# Shaping a minibinder against a bacterial MORN repeat protein

A tryptophan sits on a loop of this bacterial MORN repeat protein, offering its broad aromatic ring to a binder. Nearby lie tyrosines, several charged side chains and a long, mostly hydrophobic N-terminal strand. Our binder is a minibinder of 83 residues.

Target sequence: MLLPITLLVMMAIASPNLSGCIPSPNLNSRMTNSTNNSATYFGSWKSYQIPFVPEEPISQEEAEKRRSYYIGYYNSSKQLERFEKYLDAKLEWQDQYVYWDNGKLKTRSMNKADGSQIIQNFDRRGNIIK

Starting binder sequence: DEMRMYMLAITLQKKGDYVEVILELYRLLDGARIRVLVDRQVKRFRDKEEMRIFLHNVLDGYPNIPEEVYRALDRAIEEVVAQ

Predicted structure:
Amino acid sequence: MLLPITLLVMMAIASPNLSGCIPSPNLNSRMTNSTNNSATYFGSWKSYQIPFVPEEPISQEEAEKRRSYYIGYYNSSKQLERFEKYLDAKLEWQDQYVYWDNGKLKTRSMNKADGSQIIQNFDRRGNIIK
Amino acid sequence: DEMRMYMLAITLQKKGDYVEVILELYRLLDGARIRVLVDRQVKRFRDKEEMRIFLHNVLDGYPNIPEEVYRALDRAIEEVVAQ
């Protein structure tokens, strides 16, 4: 007999402010010379898709106060090339992205802390290649 | 500005060679006596690790989720797969 398993998670969340959707002063890419090594810190992501779509950036100081946070690294074309999750100050996983010259995802490589790896390849139209 | 109370219900059910995951997000009102369904999603996974990544990423969309919740989720995933 198969039984469903239910987990209930209670949360208190501050109401989001829509006026913060396009904050010019919060752009981490103000200085063009830092794009190759500039880490951008995030507290969350918007939706489950590949590549991940991070939410609004947070400061490194704010990220390091959280139990979990994310770091994104962008290439010179402003495409997300690496997205990392940290949990209790340890790398939980690292997701890496390589793009076609048309901007579409070519390869996604997920490396997890347990040593497992998932590699997905995509054609130039965005279709997965098994 | 104001604090809102939510409840996320994660239900895992084995259906042959896949696990069905039901996510229900409720807004809690009137001291949690009233539950308003805000969102409902149904996902299906044949790969345990893809399911784990998806569910961890769902929890990561919320601030301040305790580690014990992630551990409870991991135990639930192992239990449903083992059925």
């Amino acid at each position: 007999m198969l039984l469903p398993i239910t987990l209930l998670v209670m949360m208190a969340i501050a109401s989001p402010n829509l006026s913060g959707c396009i904050p010019s002063p919060n752009l981490n890419s103000r200085m063009t010379n830092s794009t190759n090594n500039s880490a951008t810190y995030f507290g969350s992501w918007k939706s489950y898709q590949i590549p991940f779509v991070p939410e609004e950036p947070i400061s490194q100081e704010e990220a390091e106060k959280r139990r979990s946070y994310y770091i994104g690294y962008y290439n010179s074309s402003k495409q997300l090339e690496r997205f990392e999750k940290y949990l209790d100050a340890k790398l939980e996983w690292q997701d890496q992205y390589v793009y076609w010259d048309n901007g579409k995802l070519k390869t996604r490589s997920m490396n997890k802390a347990d040593g497992s790896q998932i590699i997905q390849n995509f054609d130039r139209r965005g279709n997965i290649i098994k | 500005d104001e604090m809102r109370m939510y409840m996320l219900a994660i239900t895992l059910q084995k259906k042959g060679d896949y696990v069905e995951v039901i996510l229900e997000l409720y807004r809690l009102l009137d001291g949690a006596r009233i539950r308003v369904l805000v969102d409902r999603q149904v996902k299906r996974f044949r790969d345990k690790e893809e399911m784990r990544i998806f569910l961890h990423n769902v929890l990561d969309g919320y601030p301040n989720i305790p580690e014990e919740v992630y551990r409870a989720l991991d135990r639930a995933i192992e239990e449903v797969v083992a059925q």

Every structure and every effect on binding described here comes from modeling, and none has been tested by experiment.

At the start, the binder's first strand pairs with the target's N-terminal strand through backbone hydrogen bonds. Its first helix lies against target Trp45, Tyr48 and Tyr70, while its second helix covers the side chains of the target strand. Each round makes one or more swaps in the best design so far, called the reference, and compares the result with it.

## The second helix and the binder's sheet

The first round tries E67R, and predicted affinity turns out essentially unchanged. Binder Glu67, in the second helix, packs against target Arg67 and forms a salt bridge with it. An arginine in its place finds no lasting partner, and the pose shifts. Since even a charge reversal makes little difference, this salt bridge seems to contribute little. The starting design remains the reference.

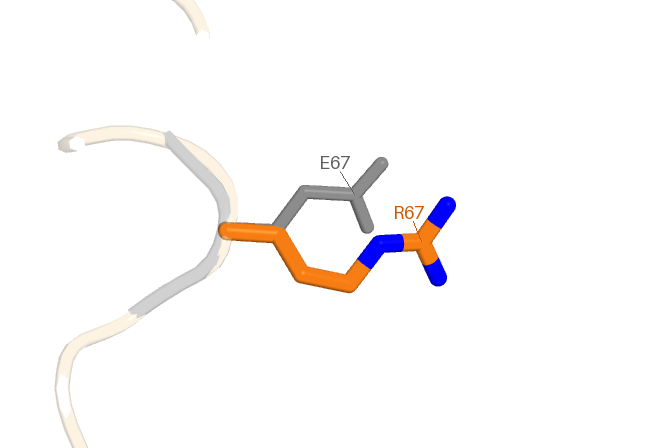
The E67R swap, with the old binder laid onto the new pose, the old side chain in gray and the new one in orange; target residues, blue in these close-ups, are too distant to be drawn here. Only one of the repeated predictions is pictured each time, with dashes for its possible hydrogen bonds; a bond that most other predictions lack is treated as absent in the text.

With L73A, the binder is expected to bind more tightly. Binder Leu73, also in the second helix, packs against target Leu7. Alanine only grazes that residue, but binder Ala76, a turn further along, now rests on it. Trimming the side chain may let the helix settle more comfortably over the strand. L73A is carried forward.

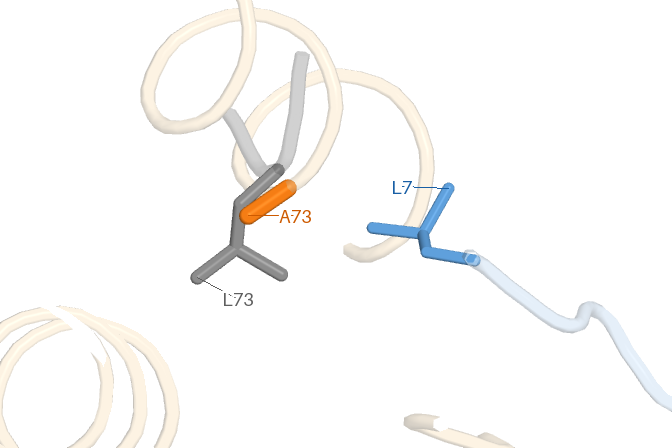
The L73A swap beside target Leu7.

With A9L/E49Q included, the binder is predicted to underperform the reference. In the first strand, binder Ala9 only brushes target Leu7 and Leu8, whereas leucine packs against that Leu8. In the first helix, binder Glu49 has a salt bridge to target Lys112, which neutral glutamine gives up. The pose shifts, and binder Ile53 loses its packing on target Trp93. The polar loss may outweigh the hydrophobic gain, but the swaps cannot be judged separately, and neither is kept.

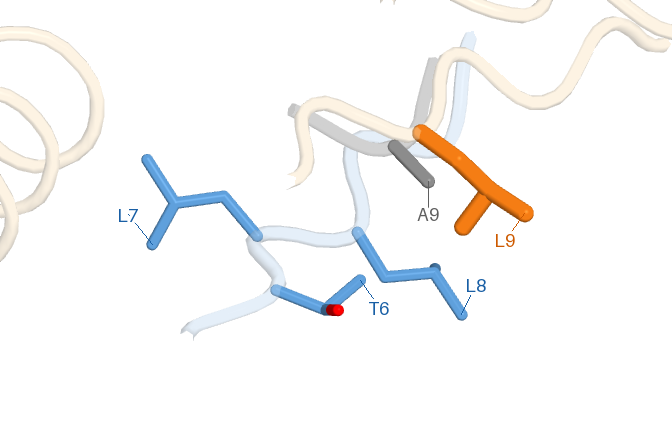
The A9L swap with target Thr6, Leu7 and Leu8.

For this binder, L25Y hinders predicted binding. Binder Leu25 belongs to the second strand and makes only glancing contact with target Met11. The tyrosine variant cannot be placed reliably on the target, so there are no new contacts to interpret. One possibility is that a large ring with a polar tip disturbs the binder's own packing. Leucine stays.

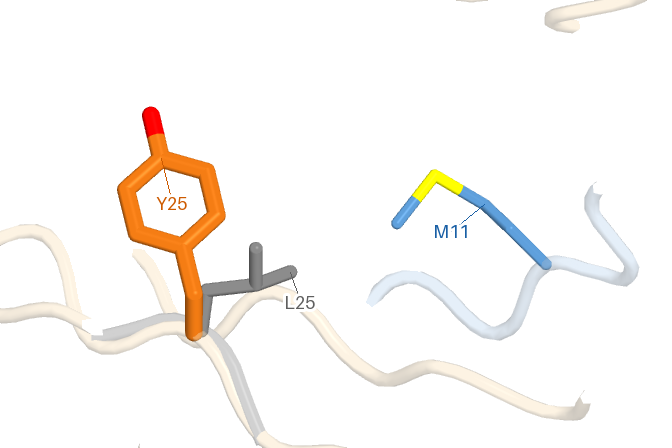
The L25Y variant laid onto the earlier design's pose, near target Met11.

## The tryptophan loop and the paired strands

For the N57G variant, computed affinity rises relative to the reference. Binder Asn57, in the first helix, packs on target Trp45 and hydrogen bonds to both it and target Tyr70. Glycine keeps only a faint touch with them, yet new packing appears elsewhere: binder Ile53 meets target Met110, binder Asp60 meets target Tyr70, and binder Glu67 meets target Arg67.

Glycine usually destabilizes a helix, but here removing the side chain may allow a closer fit across the whole surface. A residue can look well connected and still be in the way. N57G joins the reference.

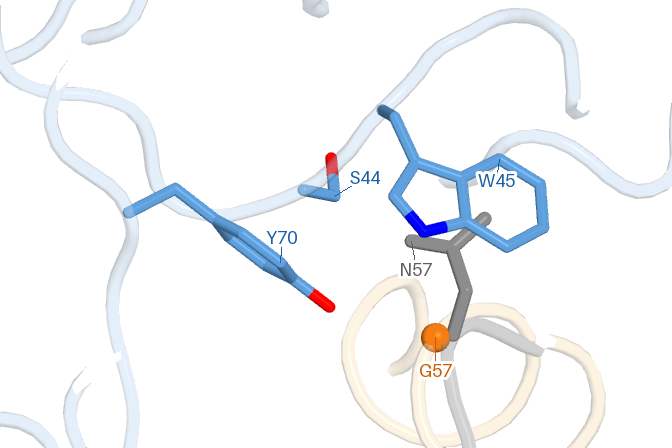
The N57G swap with target Ser44, Trp45 and Tyr70.

L28Y/I65Y makes modeled binding weaker. In the second strand, tyrosine packs on target Met10 just as binder Leu28 does. In the loop between the helices, binder Ile65 touches target Met11, and tyrosine extends that contact to target Val9. Meanwhile, binder Pro63 loses its hold on target Ile13. The added bulk may displace the loop, although either swap could be responsible. Both are dropped.

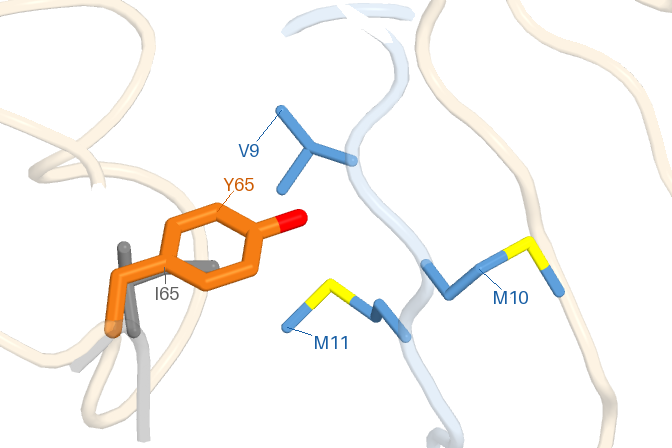
The I65Y swap with target Val9, Met10 and Met11.

Following L8I/Q41N/F54Y, predicted affinity turns out higher. Binder Ile8 keeps the backbone hydrogen bond that leucine makes to target Val9 and adds packing on target Met11. Isoleucine branches close to the backbone, a shape well suited to strands.

In the third strand, the shorter binder Asn41 gives up glutamine's contact with target Ile22, while nearby binder Lys43 gains one with target Tyr48. In the first helix, binder Tyr54 preserves phenylalanine's packing against target Trp45 and Tyr48. The credit belongs to the set, and all three swaps are carried forward.

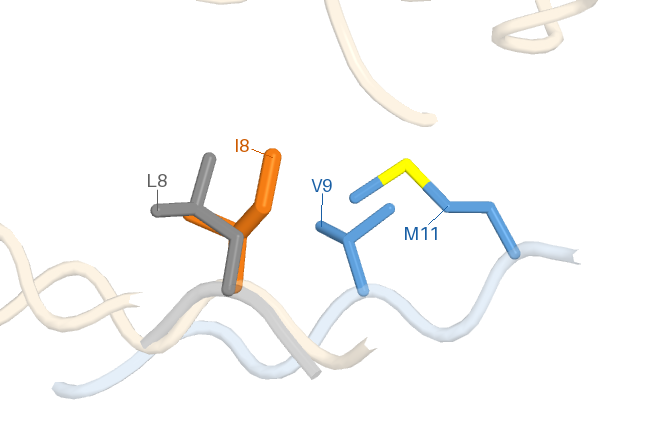
The L8I swap with target Val9 and Met11.

With Q13W/Q83R, the binder is expected to hold the target more tightly. Both positions face the target's N-terminal tip. In the first strand, binder Trp13 retains glutamine's packing on target Pro4 and adds a hydrogen bond to the backbone of target Leu2. At the binder's C-terminus, Arg83 keeps glutamine's contacts with target Leu2 and the backbone of target Leu3, and also reaches target Ile5.

Each new side chain combines a nonpolar surface with a hydrogen bond donor, which plausibly suits a greasy segment with exposed backbone. Further away, binder Asp47 gains a salt bridge to target Lys112 and binder Gly57 a backbone hydrogen bond to target Ser44, while binder Glu50 loses its hydrogen bond to target Tyr48. The pair enters the reference together.

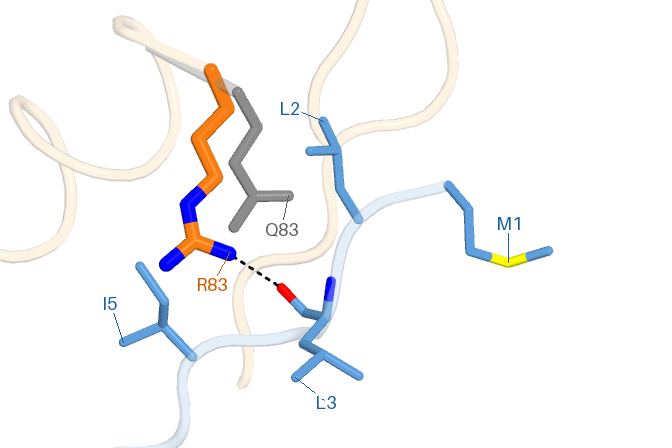
The Q83R swap with target Met1, Leu2, Leu3 and Ile5.

## The first helix and the neighboring strand contacts

With D60E in place, the binder is predicted to fall far behind the reference. Binder Asp60, at the end of the first helix, hydrogen bonds to target Ser68 and Tyr70, packs against that tyrosine and forms a salt bridge with target Lys85. Glutamate keeps the salt bridge and the hydrogen bond to target Tyr70 but loses the rest.

The new links from binder Asp47 and Gly57 also vanish, as does binder Glu67's packing, and gains around target Tyr48 and Leu7 do not compensate. Since the charge is the same, the extra methylene is the likely problem. Aspartate stays.

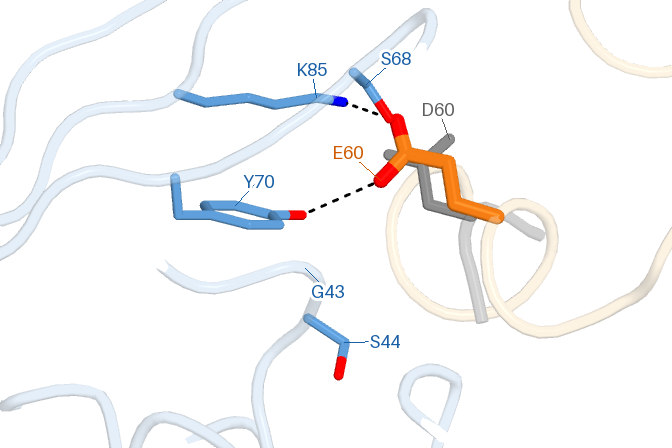
The D60E swap with target Ser44, Ser68, Tyr70 and Lys85.

In the models, E50N greatly hinders binding. Binder Glu50, early in the first helix, packs on target Ile118, while the shorter asparagine hardly reaches that residue or target Tyr48. The pose shifts, and the strand pairing frays: binder Glu2 loses its backbone bond to target Ser15, and binder Met3 leaves target Ala12 and Ile13. Glutamate's reach, charge or stronger helix preference could each matter. The swap is discarded.

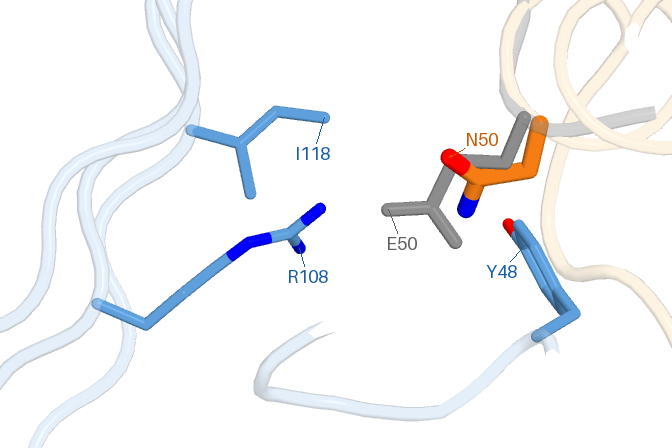
The E50N swap with target Tyr48, Arg108 and Ile118.

For the M7E/P66E/R83Q variant, predicted affinity falls. In the first strand, binder Glu7 touches target Leu8 as well as methionine's partner, target Met10, but it puts a charge against hydrophobic side chains. Binder loop position 66 has no stable target contact as either proline or glutamate. Returning to Gln83 costs the binder that position's packing on target Ile5.

Binder Gly57, Asp60 and Ile65 also lose contacts, although binder Glu50 and Ala72 gain some. No single swap can be blamed, and the reference stands.

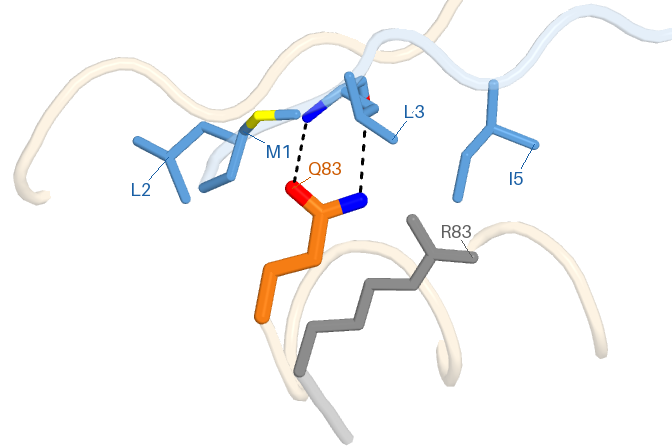
The R83Q swap with target Met1, Leu2, Leu3 and Ile5.

I53D makes computed binding much weaker. Binder Ile53 projects from the first helix onto target Trp93 and Met110, and with aspartate the model finds no dependable binding arrangement. A small, charged side chain would shed water on this hydrophobic patch and get little in return, which probably explains the result. Isoleucine is retained.

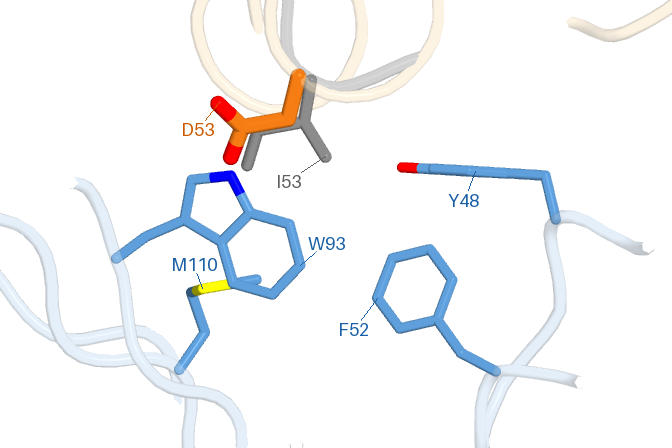
The I53D variant laid onto the earlier design's pose, with target Tyr48, Phe52, Trp93 and Met110.

## The faces that cover the target's strand and loop

Predicted affinity following I65L turns out lower. Both side chains pack on target Met11 from the binder's loop, so the direct contact does not explain the difference. Elsewhere, binder Tyr62 loses target Met11, binder Phe45 loses target Tyr48, and binder Glu50 loses target Ile118, while binder Ile8, Arg46 and Pro66 pick up contacts. Moving the branch point may be enough to reposition the loop. Ile65 remains in the binder.

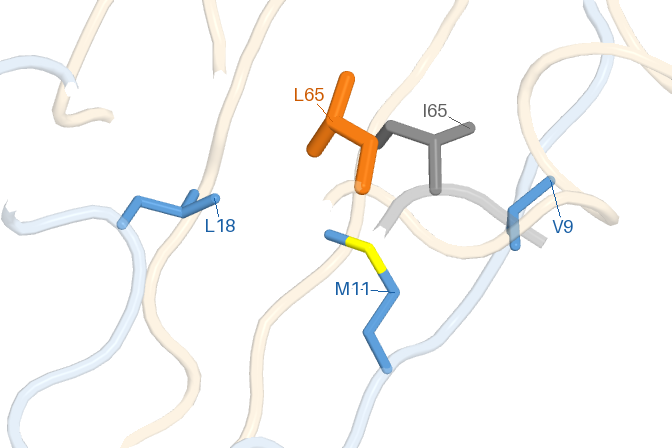
The I65L swap with target Val9, Met11 and Leu18.

With I8L/G57N/R83Q, the binder is expected to bind far less tightly. These swaps restore starting residues where the reference has binder Ile8 against target Val9 and Met11, binder Gly57 bonded to target Ser44, and binder Arg83 at the target's tip. No trustworthy pose emerges. The result agrees with the earlier preference for glycine at binder position 57, but it cannot apportion the loss. None of the reversions is kept.

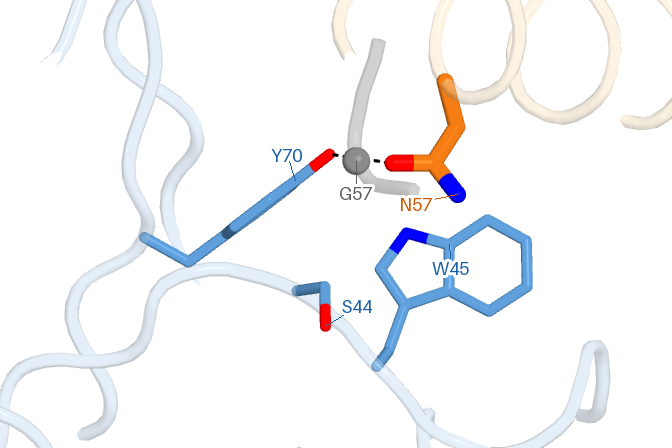
The G57N swap with target Ser44, Trp45 and Tyr70.

A binder carrying E79W is predicted to trail the reference by a wide margin. Binder Glu79, late in the second helix, packs against target Ile5. Tryptophan might seem a natural partner for isoleucine, but it makes no lasting target contact. The pose shifts, bringing binder Glu49 near the like charge of target Glu92, and binder Glu2 and Met3 again lose contacts along the strand. The swap is dropped.

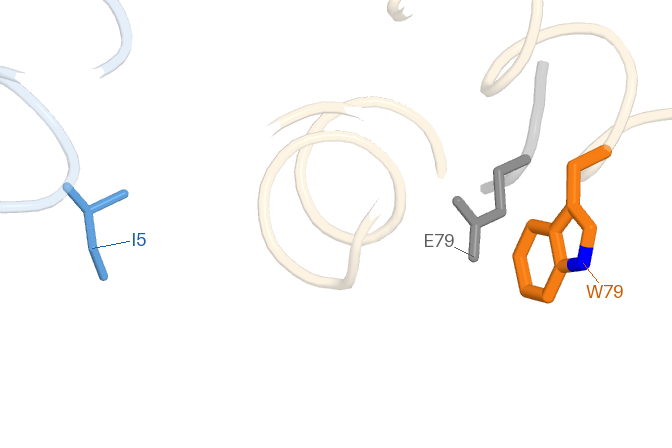
The E79W swap near target Ile5.

E79Y also sharply hinders modeled binding. Tyrosine likewise fails to replace glutamate's packing on target Ile5, and the binder adopts a different pose. Together, the two aromatic swaps suggest that this position suits a slender, flexible side chain, though the loss of charge may also matter. Glutamate stays.

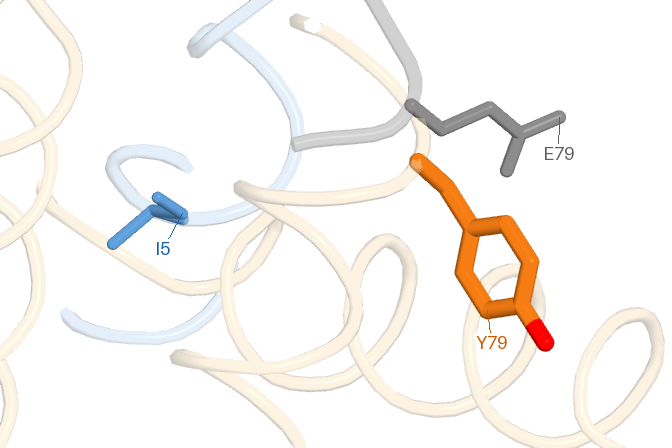
The E79Y swap near target Ile5.

## What this target wants from a binder

The best design overall carries L8I/Q13W/Q41N/F54Y/N57G/L73A/Q83R. Its predicted binding is far better than that of the starting design, and its interface is modeled with confidence.

Final binder sequence: DEMRMYMIAITLWKKGDYVEVILELYRLLDGARIRVLVDRNVKRFRDKEEMRIYLHGVLDGYPNIPEEVYRAADRAIEEVVAR

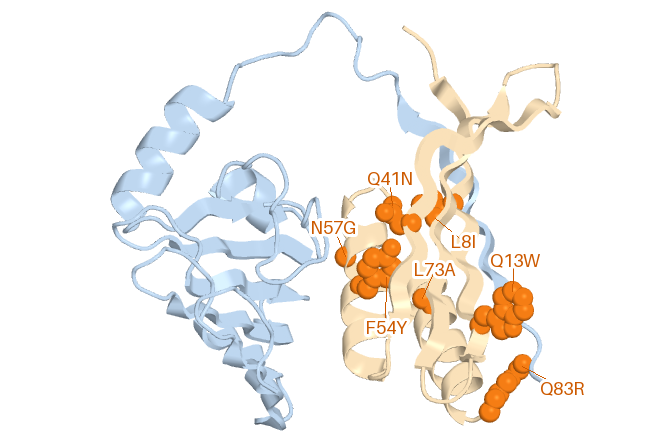
The whole final complex, with the target in pale blue, the binder in pale orange and the side chains that differ from the start as orange spheres.

The predictions favor a binder strand that pairs with the target's backbone from Ile5 to Ser15, backed by fitted hydrophobic side chains such as binder Ile8 and Ile65 against target Met11. At the target's tip, they favor binder Trp13 and Arg83 as a pair, combining packing with hydrogen bonds to the backbone.

Along the binder's first helix, they favor glutamate at 50, a hydrophobic residue at 53 for target Trp93 and Met110, and the short aspartate at 60 for target Ser68, Tyr70 and Lys85. An aromatic ring at binder position 54 lies against target Trp45 and Tyr48. Small residues are preferred at binder positions 57 and 73, apparently because they let their neighbors approach.

The models argue against aromatic rings at binder positions 25 and 79 and against a negative charge at 53. They also warn against treating conservative swaps at 60 and 65 as harmless, since on this surface the length and branching of a side chain can matter even when its chemistry stays the same.